Client: My target is an SRPBCC family protein from Candidatus Manganitrophaceae bacterium: MNSHTRTVTIQAEWKKVYDFLANPANLPKWAICFCQDIKHDANDWIVTTPMGEMKIRYDTDAERGLIDFYYGPDSNPAFTRVVPNGPEGTKYIFTFFQGPEIPDEVFAEQIKGLKTELSVLKDLMEN

My starting design is a 77-residue minibinder: SPEIERYKRKFFRAYARVVRLRIRVAEAEIRGGEEAARELARLERELERARRGRRAIGRKLRRLGPEAYERLLRALQ

This is the structural model for those sequences.
């Protein structure tokens, strides 16, 4: 199983960054390659992605800076951490995994998408 | 099935195109300005066409091989 970890350093207070990321309504504002749209339907969050619609579940622990994403019917994970980088800074750490049917070249495109998404997040938080 | 495999490849190419267009949109939004605004208008039209194309390929793949299509969706990140 192949995986990829990428980080971004953000010049913004970590609680601000955490609160933004922990709110599912904000997903389309930064995860623009993955999330075309998100809606709350009954007790579920439903994302529209380039692959189709799927459920996404957030598992969060603000005290530890944890935001884990579980998406699709198999609850595929992305493990993320928001940590302080000094009193006015944040490091965001994002790990995700190559799905079993995903070709290597498609996984490479997903990695490029994540890089762009983390840049978008940085720009949003630092404005 | 060769046809199912052919449409799986088409599906992934369409997916990748959507991702690349989203990246270009983000880059243009960050640059800003009048030239970027015109580029964004073109990119948004291309993106909508790409999304429609990806959906059409998905529907065809679902008809050809419902189990293969379901397995593909379950393997999403």
């Amino acid at each position: 199983m192949n995986s990829h970890t990428r980080t971004v350093t953000i010049q913004a207070e970590w609680k601000k960054v955490y609160d933004f990321l922990a709110n599912p309504a904000n997903l389309p504002k930064w995860a623009i390659c993955f999330c075309q749209d998100i809606k709350h339907d009954a007790n579920d969050w439903i994302v529209t992605t380039p692959m189709g619609e799927m459920k996404i579940r957030y598992d969060t622990d603000a005290e530890r800076g944890l935001i884990d994403f579980y998406y699709g019917p198999d609850s595929n994970p992305a493990f993320t951490r928001v940590v302080p980088n000094g009193p006015e800074g944040t490091k965001y750490i994002f790990t995700f995994f190559q799905g079993p049917e995903i070709p290597d070249e498609v996984f490479a495109e997903q990695i490029k998408g994540l890089k762009t998404e983390l840049s978008v997040l940085k720009d949003l938080m630092e404005n | 099935s060769p046809e199912i495999e052919r449409y799986k490849r088409k599906f992934f190419r369409a997916y990748a195109r959507v991702v690349r267009l989203r990246i270009r949109v983000a880059e243009a939004e960050i640059r800003g300005g009048e030239e970027a605004a015109r580029e964004l208008a073109r990119l948004e039209r291309e993106l909508e066409r790409a999304r429609r194309g990806r959906r059409a390929i998905g529907r065809k793949l679902r008809r050809l091989g419902p189990e293969a299509y379901e397995r593909l969706l379950r393997a999403l990140q």

How does it sit?

Consultant: The structures and binding outcomes here are all computed, not measured. The binder's first helix lies along the target helix carrying Val106, Glu109 and Thr116, and touches the target loops around Cys33 and Met51. Its third helix and tail meet the target's Pro73 and Glu101 loops.

Client: Take this as the template, the best design so far. What if the first round changes Val19 to Ser, Arg54 to Asp and Ala75 to Asn?

Consultant: Predicted affinity decreases sharply. In the template, Val19 touches target Cys33, Arg54 hydrogen-bonds to the backbone of target Pro50, and Ala75 rests against target Pro100 and Glu101. The variant has no reliable placement, so no single mutation can be blamed.

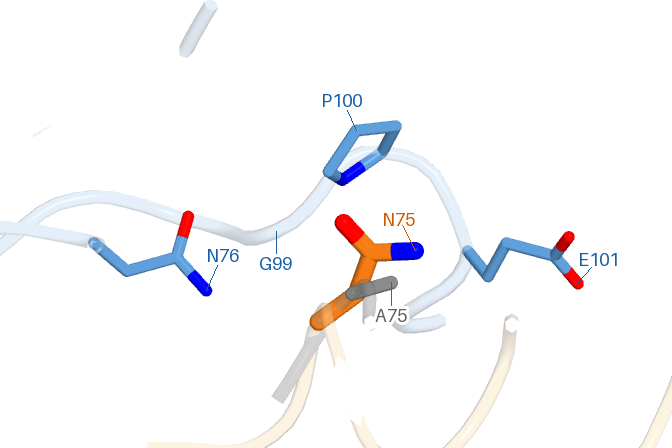
Ala75 to Asn near target Pro100 and Glu101, with the old side chain gray, the new one orange and target residues blue. Each close-up shows one of several predicted models, with close polar atoms joined by dashes; the text counts only contacts that most of the models share.

Client: What about Ala16 to Ile?

Consultant: That is a better predicted binder and becomes the template. In the first helix, alanine only grazes target Glu109, whereas isoleucine reaches Glu105, Val106 and Glu109. It probably fills space against the valine and the glutamates' nonpolar stems.

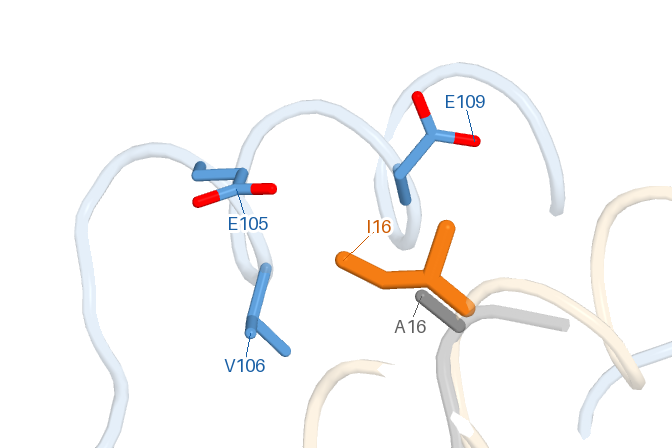
Ala16 to Ile beside target Glu105, Val106 and Glu109.

Client: And Ala75 to Glu?

Consultant: The predicted effect is strongly negative. No trustworthy complex emerges, but the alanine sits against target Glu101, so repulsion between neighbouring acids is a plausible cause.

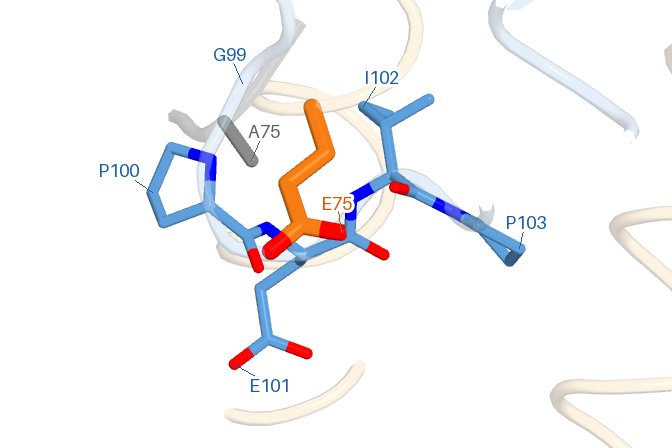
Ala75 to Glu, overlaid on the template's pose near target Pro100, Glu101 and Ile102.

Client: Suppose we combine Leu73 to Arg, Arg74 to Tyr and Ala75 to Gln.

Consultant: Predicted affinity increases greatly, making this the new template. All three lie in the third helix. Arg73 keeps leucine's contact with target Met51 and adds a hydrogen bond to the target's Glu53 backbone. Tyr74 gives up a salt bridge to target Asp74 but lies against target Met54, Gly72 and Pro73. Gln75 spans target Gly99 through Ile102, and its uncharged amide suits Glu101, where it hydrogen-bonds to both backbone and side chain. The credit belongs to the set.

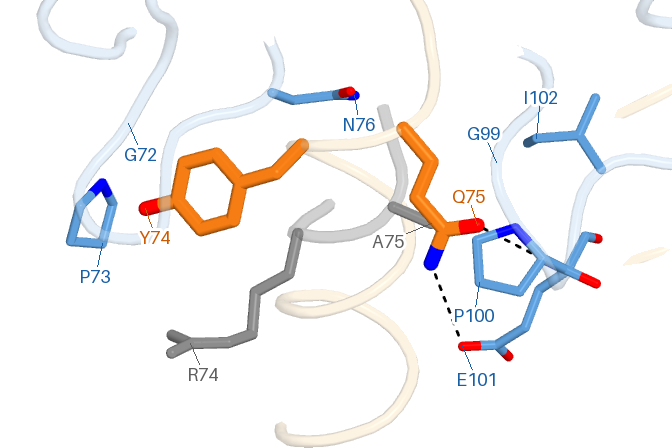
Arg74 to Tyr and Ala75 to Gln, with target Gly72, Pro73, Asn76 and Gly99 through Ile102.

Client: How about Tyr7 to Trp, Val25 to Ile and Gln77 to Pro?

Consultant: That comes out behind in the prediction. Binder positions 7 and 25 make no lasting target contact before or after. At the binder's tip, proline loses glutamine's hydrogen bonds to target Asn76, keeps target Tyr71 and gains target Phe34 and Met54. Binder Tyr69 also loses its hydrogen bond to target Met51. This round cannot separate the causes.

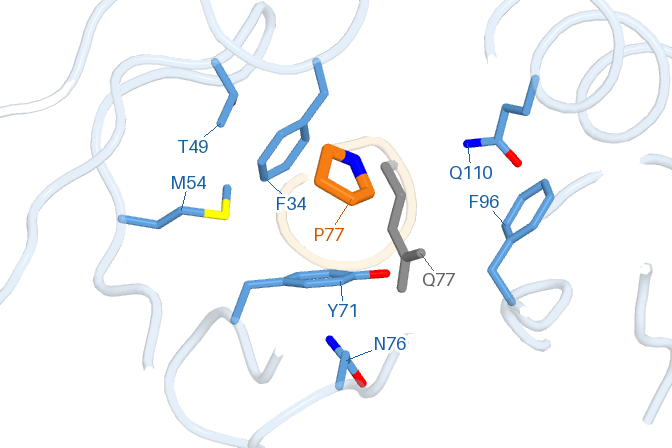
Gln77 to Pro among target Phe34, Met54, Tyr71 and Asn76.

Client: What happens with Phe11 to Tyr, Val19 to Ala and Tyr74 to Lys?

Consultant: It is a much poorer predicted binder, with no dependable pose. The template's Phe11 touches target Met51, Val19 only brushes the target, and Tyr74 covers target Met54, Gly72 and Pro73. Losing that ring may matter, but it is not tested alone.

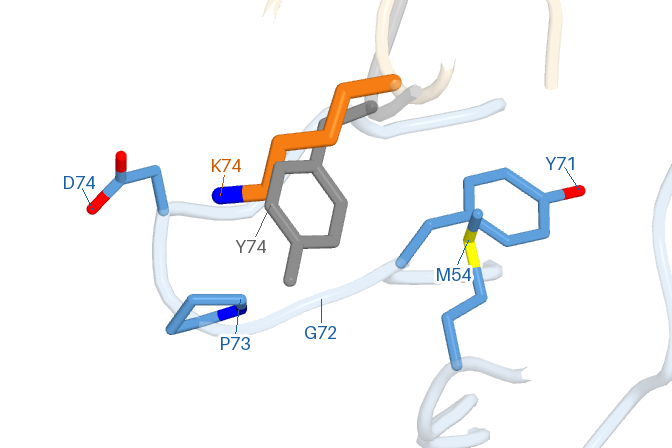
Tyr74 to Lys, overlaid on the template's pose near target Met54, Gly72 and Pro73.

Client: And Phe11 to Leu, Arg20 to Asp and Gln77 to Pro?

Consultant: Together they are predicted to be harmless, though no improvement. Leu11 preserves the contact with target Met51. Asp20 loses arginine's salt bridge to target Glu109 and sits near that like charge, but pairs with target Lys112, which may compensate. Pro77 trades target Tyr71 and Asn76 for Phe34 and Met54. The template stays.

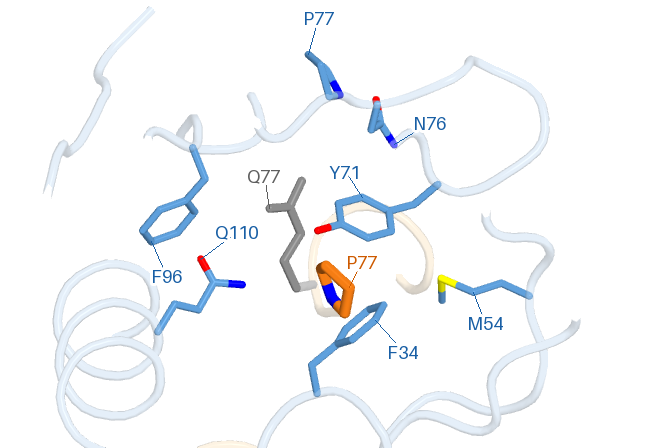
Gln77 to Pro with target Phe34, Met54, Tyr71 and Asn76.

Client: What does Arg54 to Leu do?

Consultant: Predicted affinity stays about level. Either side chain reaches from the second helix to target Pro50, so this contact seems not to need a charge. We keep arginine.

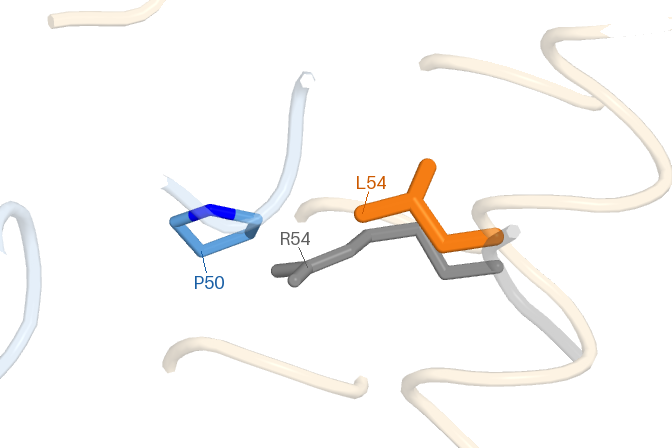
Arg54 to Leu beside target Pro50.

Client: Consider Arg71 to Lys, Leu72 to Ala and Leu76 to Phe.

Consultant: These are predicted to be very harmful. Lys71 still touches target Glu101 but lacks the salt bridge, and Ala72 hardly reaches target Met51, which leucine covers. Phe76 leaves target Met51 and Ile102 for target Tyr71 and Phe96. Binder Tyr69 loses Met51 too, so a loosened hold around that methionine may explain the drop.

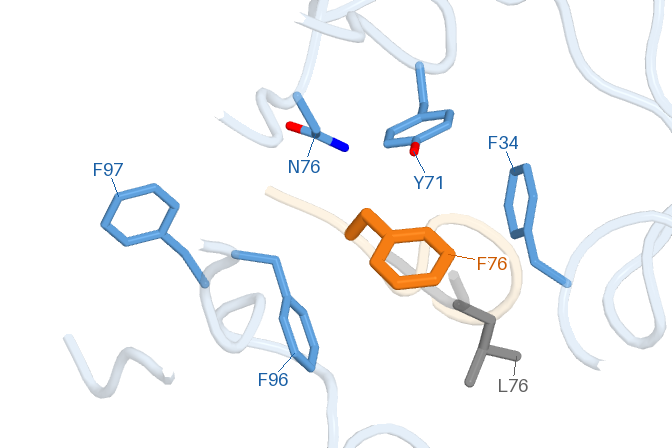
Leu76 to Phe near target Tyr71 and Phe96, with the old binder overlaid on the new pose.

Client: What of Arg22 to Ala, Ile23 to Val and Arg73 to His?

Consultant: The variant comes out far behind in the prediction. Ala22 retains target Cys33 but loses Ile32 and the hydrogen bond to its backbone. Val23 keeps target Thr116 but loses Lys112 and Gly113. His73 hydrogen-bonds to the target backbone at Met51 instead of Glu53. All three side chains are shorter, so lost reach may be the shared problem.

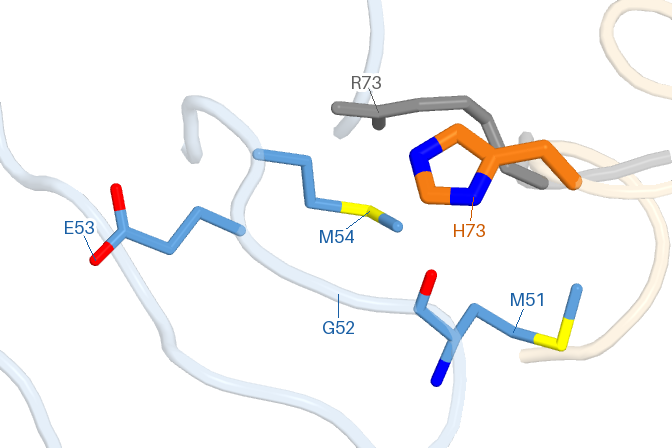
Arg73 to His beside target Met51 through Met54.

Client: And Gln75 to Val alone?

Consultant: Predicted affinity decreases steeply. Of the target loop from Gly99 to Ile102, valine touches only Ile102, and the hydrogen bonds to Glu101 vanish. This isolates glutamine's importance in the template, probably through its length and amide.

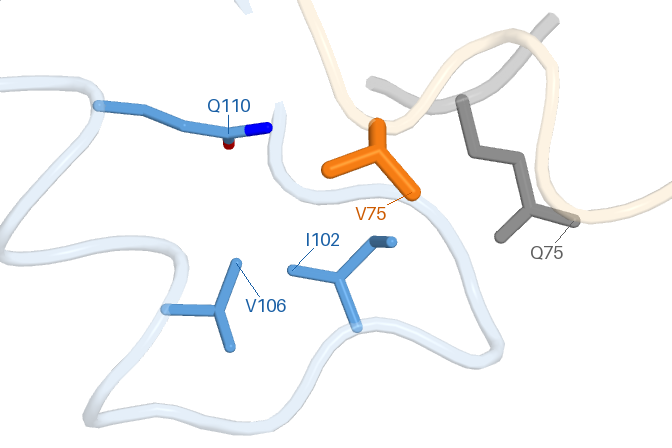
Gln75 to Val near target Ile102, Val106 and Gln110, with the old binder overlaid on the new pose.

Client: How do Tyr15 to His, Arg20 to Glu and Gln77 to Met fare?

Consultant: The predicted effect is roughly neutral, so the template stands. His15 keeps target Pro50 but loses Val106 and Gln110. Glu20, like aspartate earlier, switches its salt bridge from target Glu109 to Lys112. Met77 exchanges hydrogen bonds with target Asn76 for contact with target Phe96, while retaining Tyr71. Gains and losses may cancel.

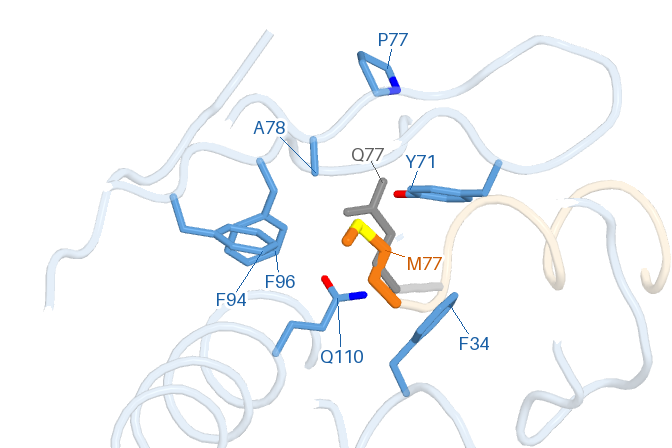
Gln77 to Met among target Phe34, Tyr71 and Phe96.

Client: What about Glu5 to Asp, Phe12 to Ile and Gln75 to Glu?

Consultant: That is a far poorer predicted binder. Binder position 5 has no stable target contact either way. Ile12 keeps target Val106 but loses Ile102 and Pro103. Glu75 occupies glutamine's site but replaces the side-chain hydrogen bond to target Glu101 with a like-charge encounter. That fits the earlier glutamate result, although losing the Phe12 ring may contribute.

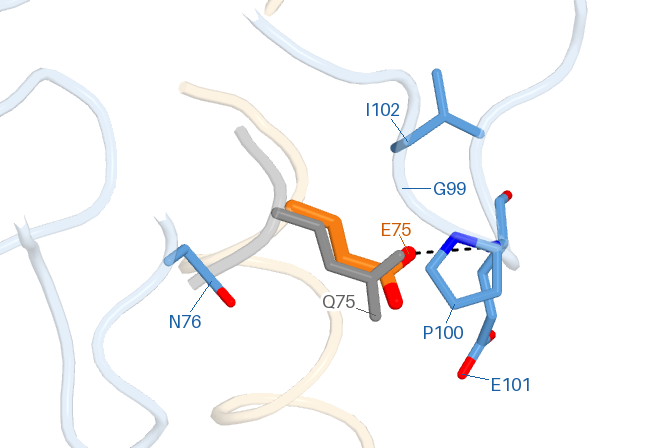
Gln75 to Glu beside target Gly99 through Ile102.

Client: And Gln77 to Pro by itself?

Consultant: Predicted affinity is essentially unchanged, and we keep glutamine. Proline still touches target Tyr71, and the hydrogen bonds to target Asn76 seem dispensable. The earlier setback with proline therefore probably involves binder Trp7, Ile25 or the combination, though direct contacts do not show how.

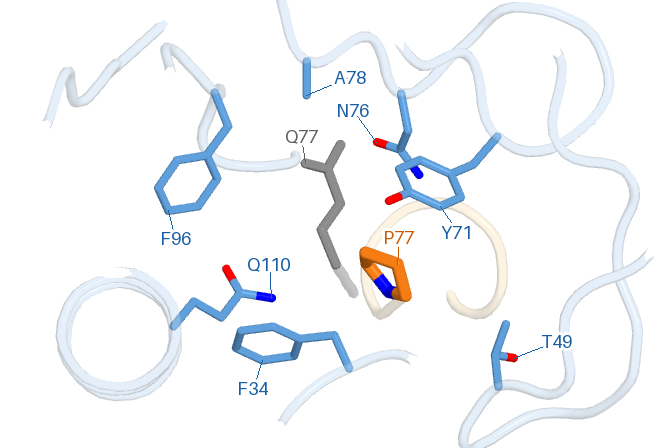
Gln77 to Pro near target Tyr71 and Asn76.

Client: What does Tyr69 to Leu give?

Consultant: The predicted effect is negative. In the third helix, tyrosine lies against target Met51 and hydrogen-bonds to its backbone, while leucine makes no persistent target contact. The binder shifts, and its Leu72 and Arg73 also lose Met51, suggesting that tyrosine helps seat this helix.

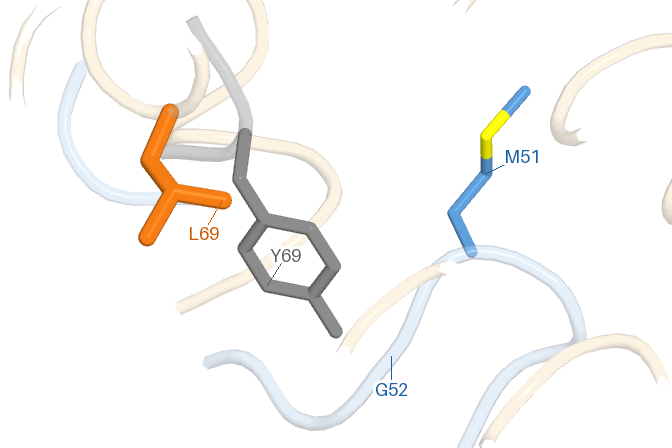
Tyr69 to Leu beside target Met51 and Gly52.

Client: And Ile16 to Leu, Ala26 to Met and Arg73 to Ile?

Consultant: Predicted affinity decreases substantially. Leu16 touches the same target residues as isoleucine, and Met26 settles against target Ile32 and Cys33, where alanine has little contact. Ile73 keeps target Met51 but loses the backbone hydrogen bond to Glu53. Binder Arg22 also loses its packing against target Ile32, perhaps crowded by methionine. No single cause is established.

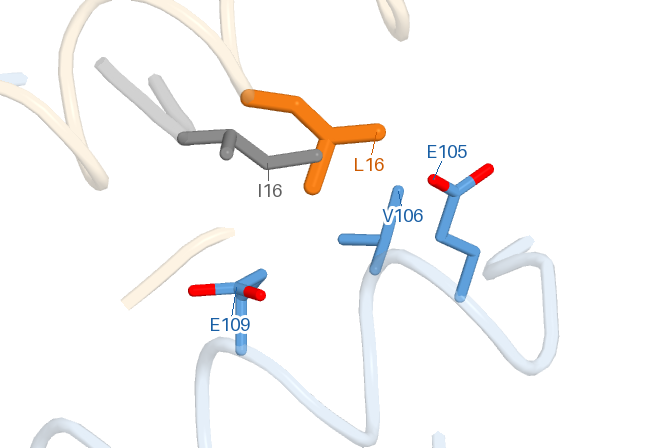
Ile16 to Leu beside target Glu105, Val106 and Glu109.

Client: Which design is best overall?

Consultant: The one carrying Ala16 to Ile, Leu73 to Arg, Arg74 to Tyr and Ala75 to Gln. It is a far better predicted binder than the start, with a confidently modelled interface: SPEIERYKRKFFRAYIRVVRLRIRVAEAEIRGGEEAARELARLERELERARRGRRAIGRKLRRLGPEAYERLRYQLQ

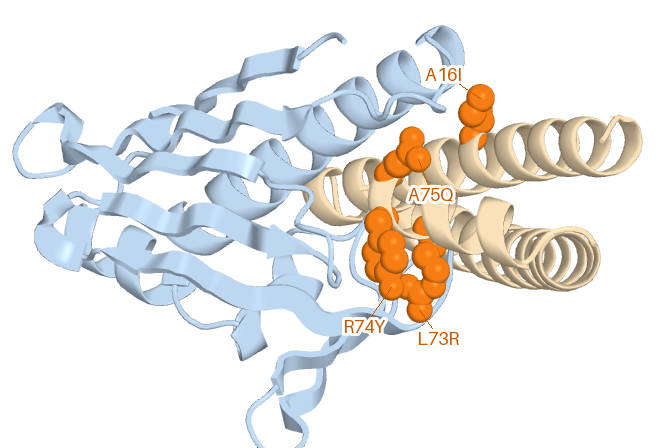
The final complex, with the target pale blue, the binder pale orange and side chains that differ from the start as orange spheres.

Client: So what does this target want from a binder?

Consultant: The predictions favor isoleucine over alanine at binder position 16, against the target's Val106 helix. They favor glutamine at 75, long, neutral and able to hydrogen-bond with target Glu101, and tyrosine at 69 to hold target Met51.

Evidence from combined mutations is less certain. It supports keeping binder Arg73 for the target's Glu53 backbone, aromatic rings at 12 and 74, leucines at 72 and 76 around target Met51, Arg71 opposite target Glu101, and the reach of Arg22 and Ile23.

Binder positions 54 and 77 look tolerant, and 20 appears to accept either charge, at least alongside other changes. The predictions argue most clearly against an acid or valine at 75 and against mutations that loosen the third helix's grip on target Met51.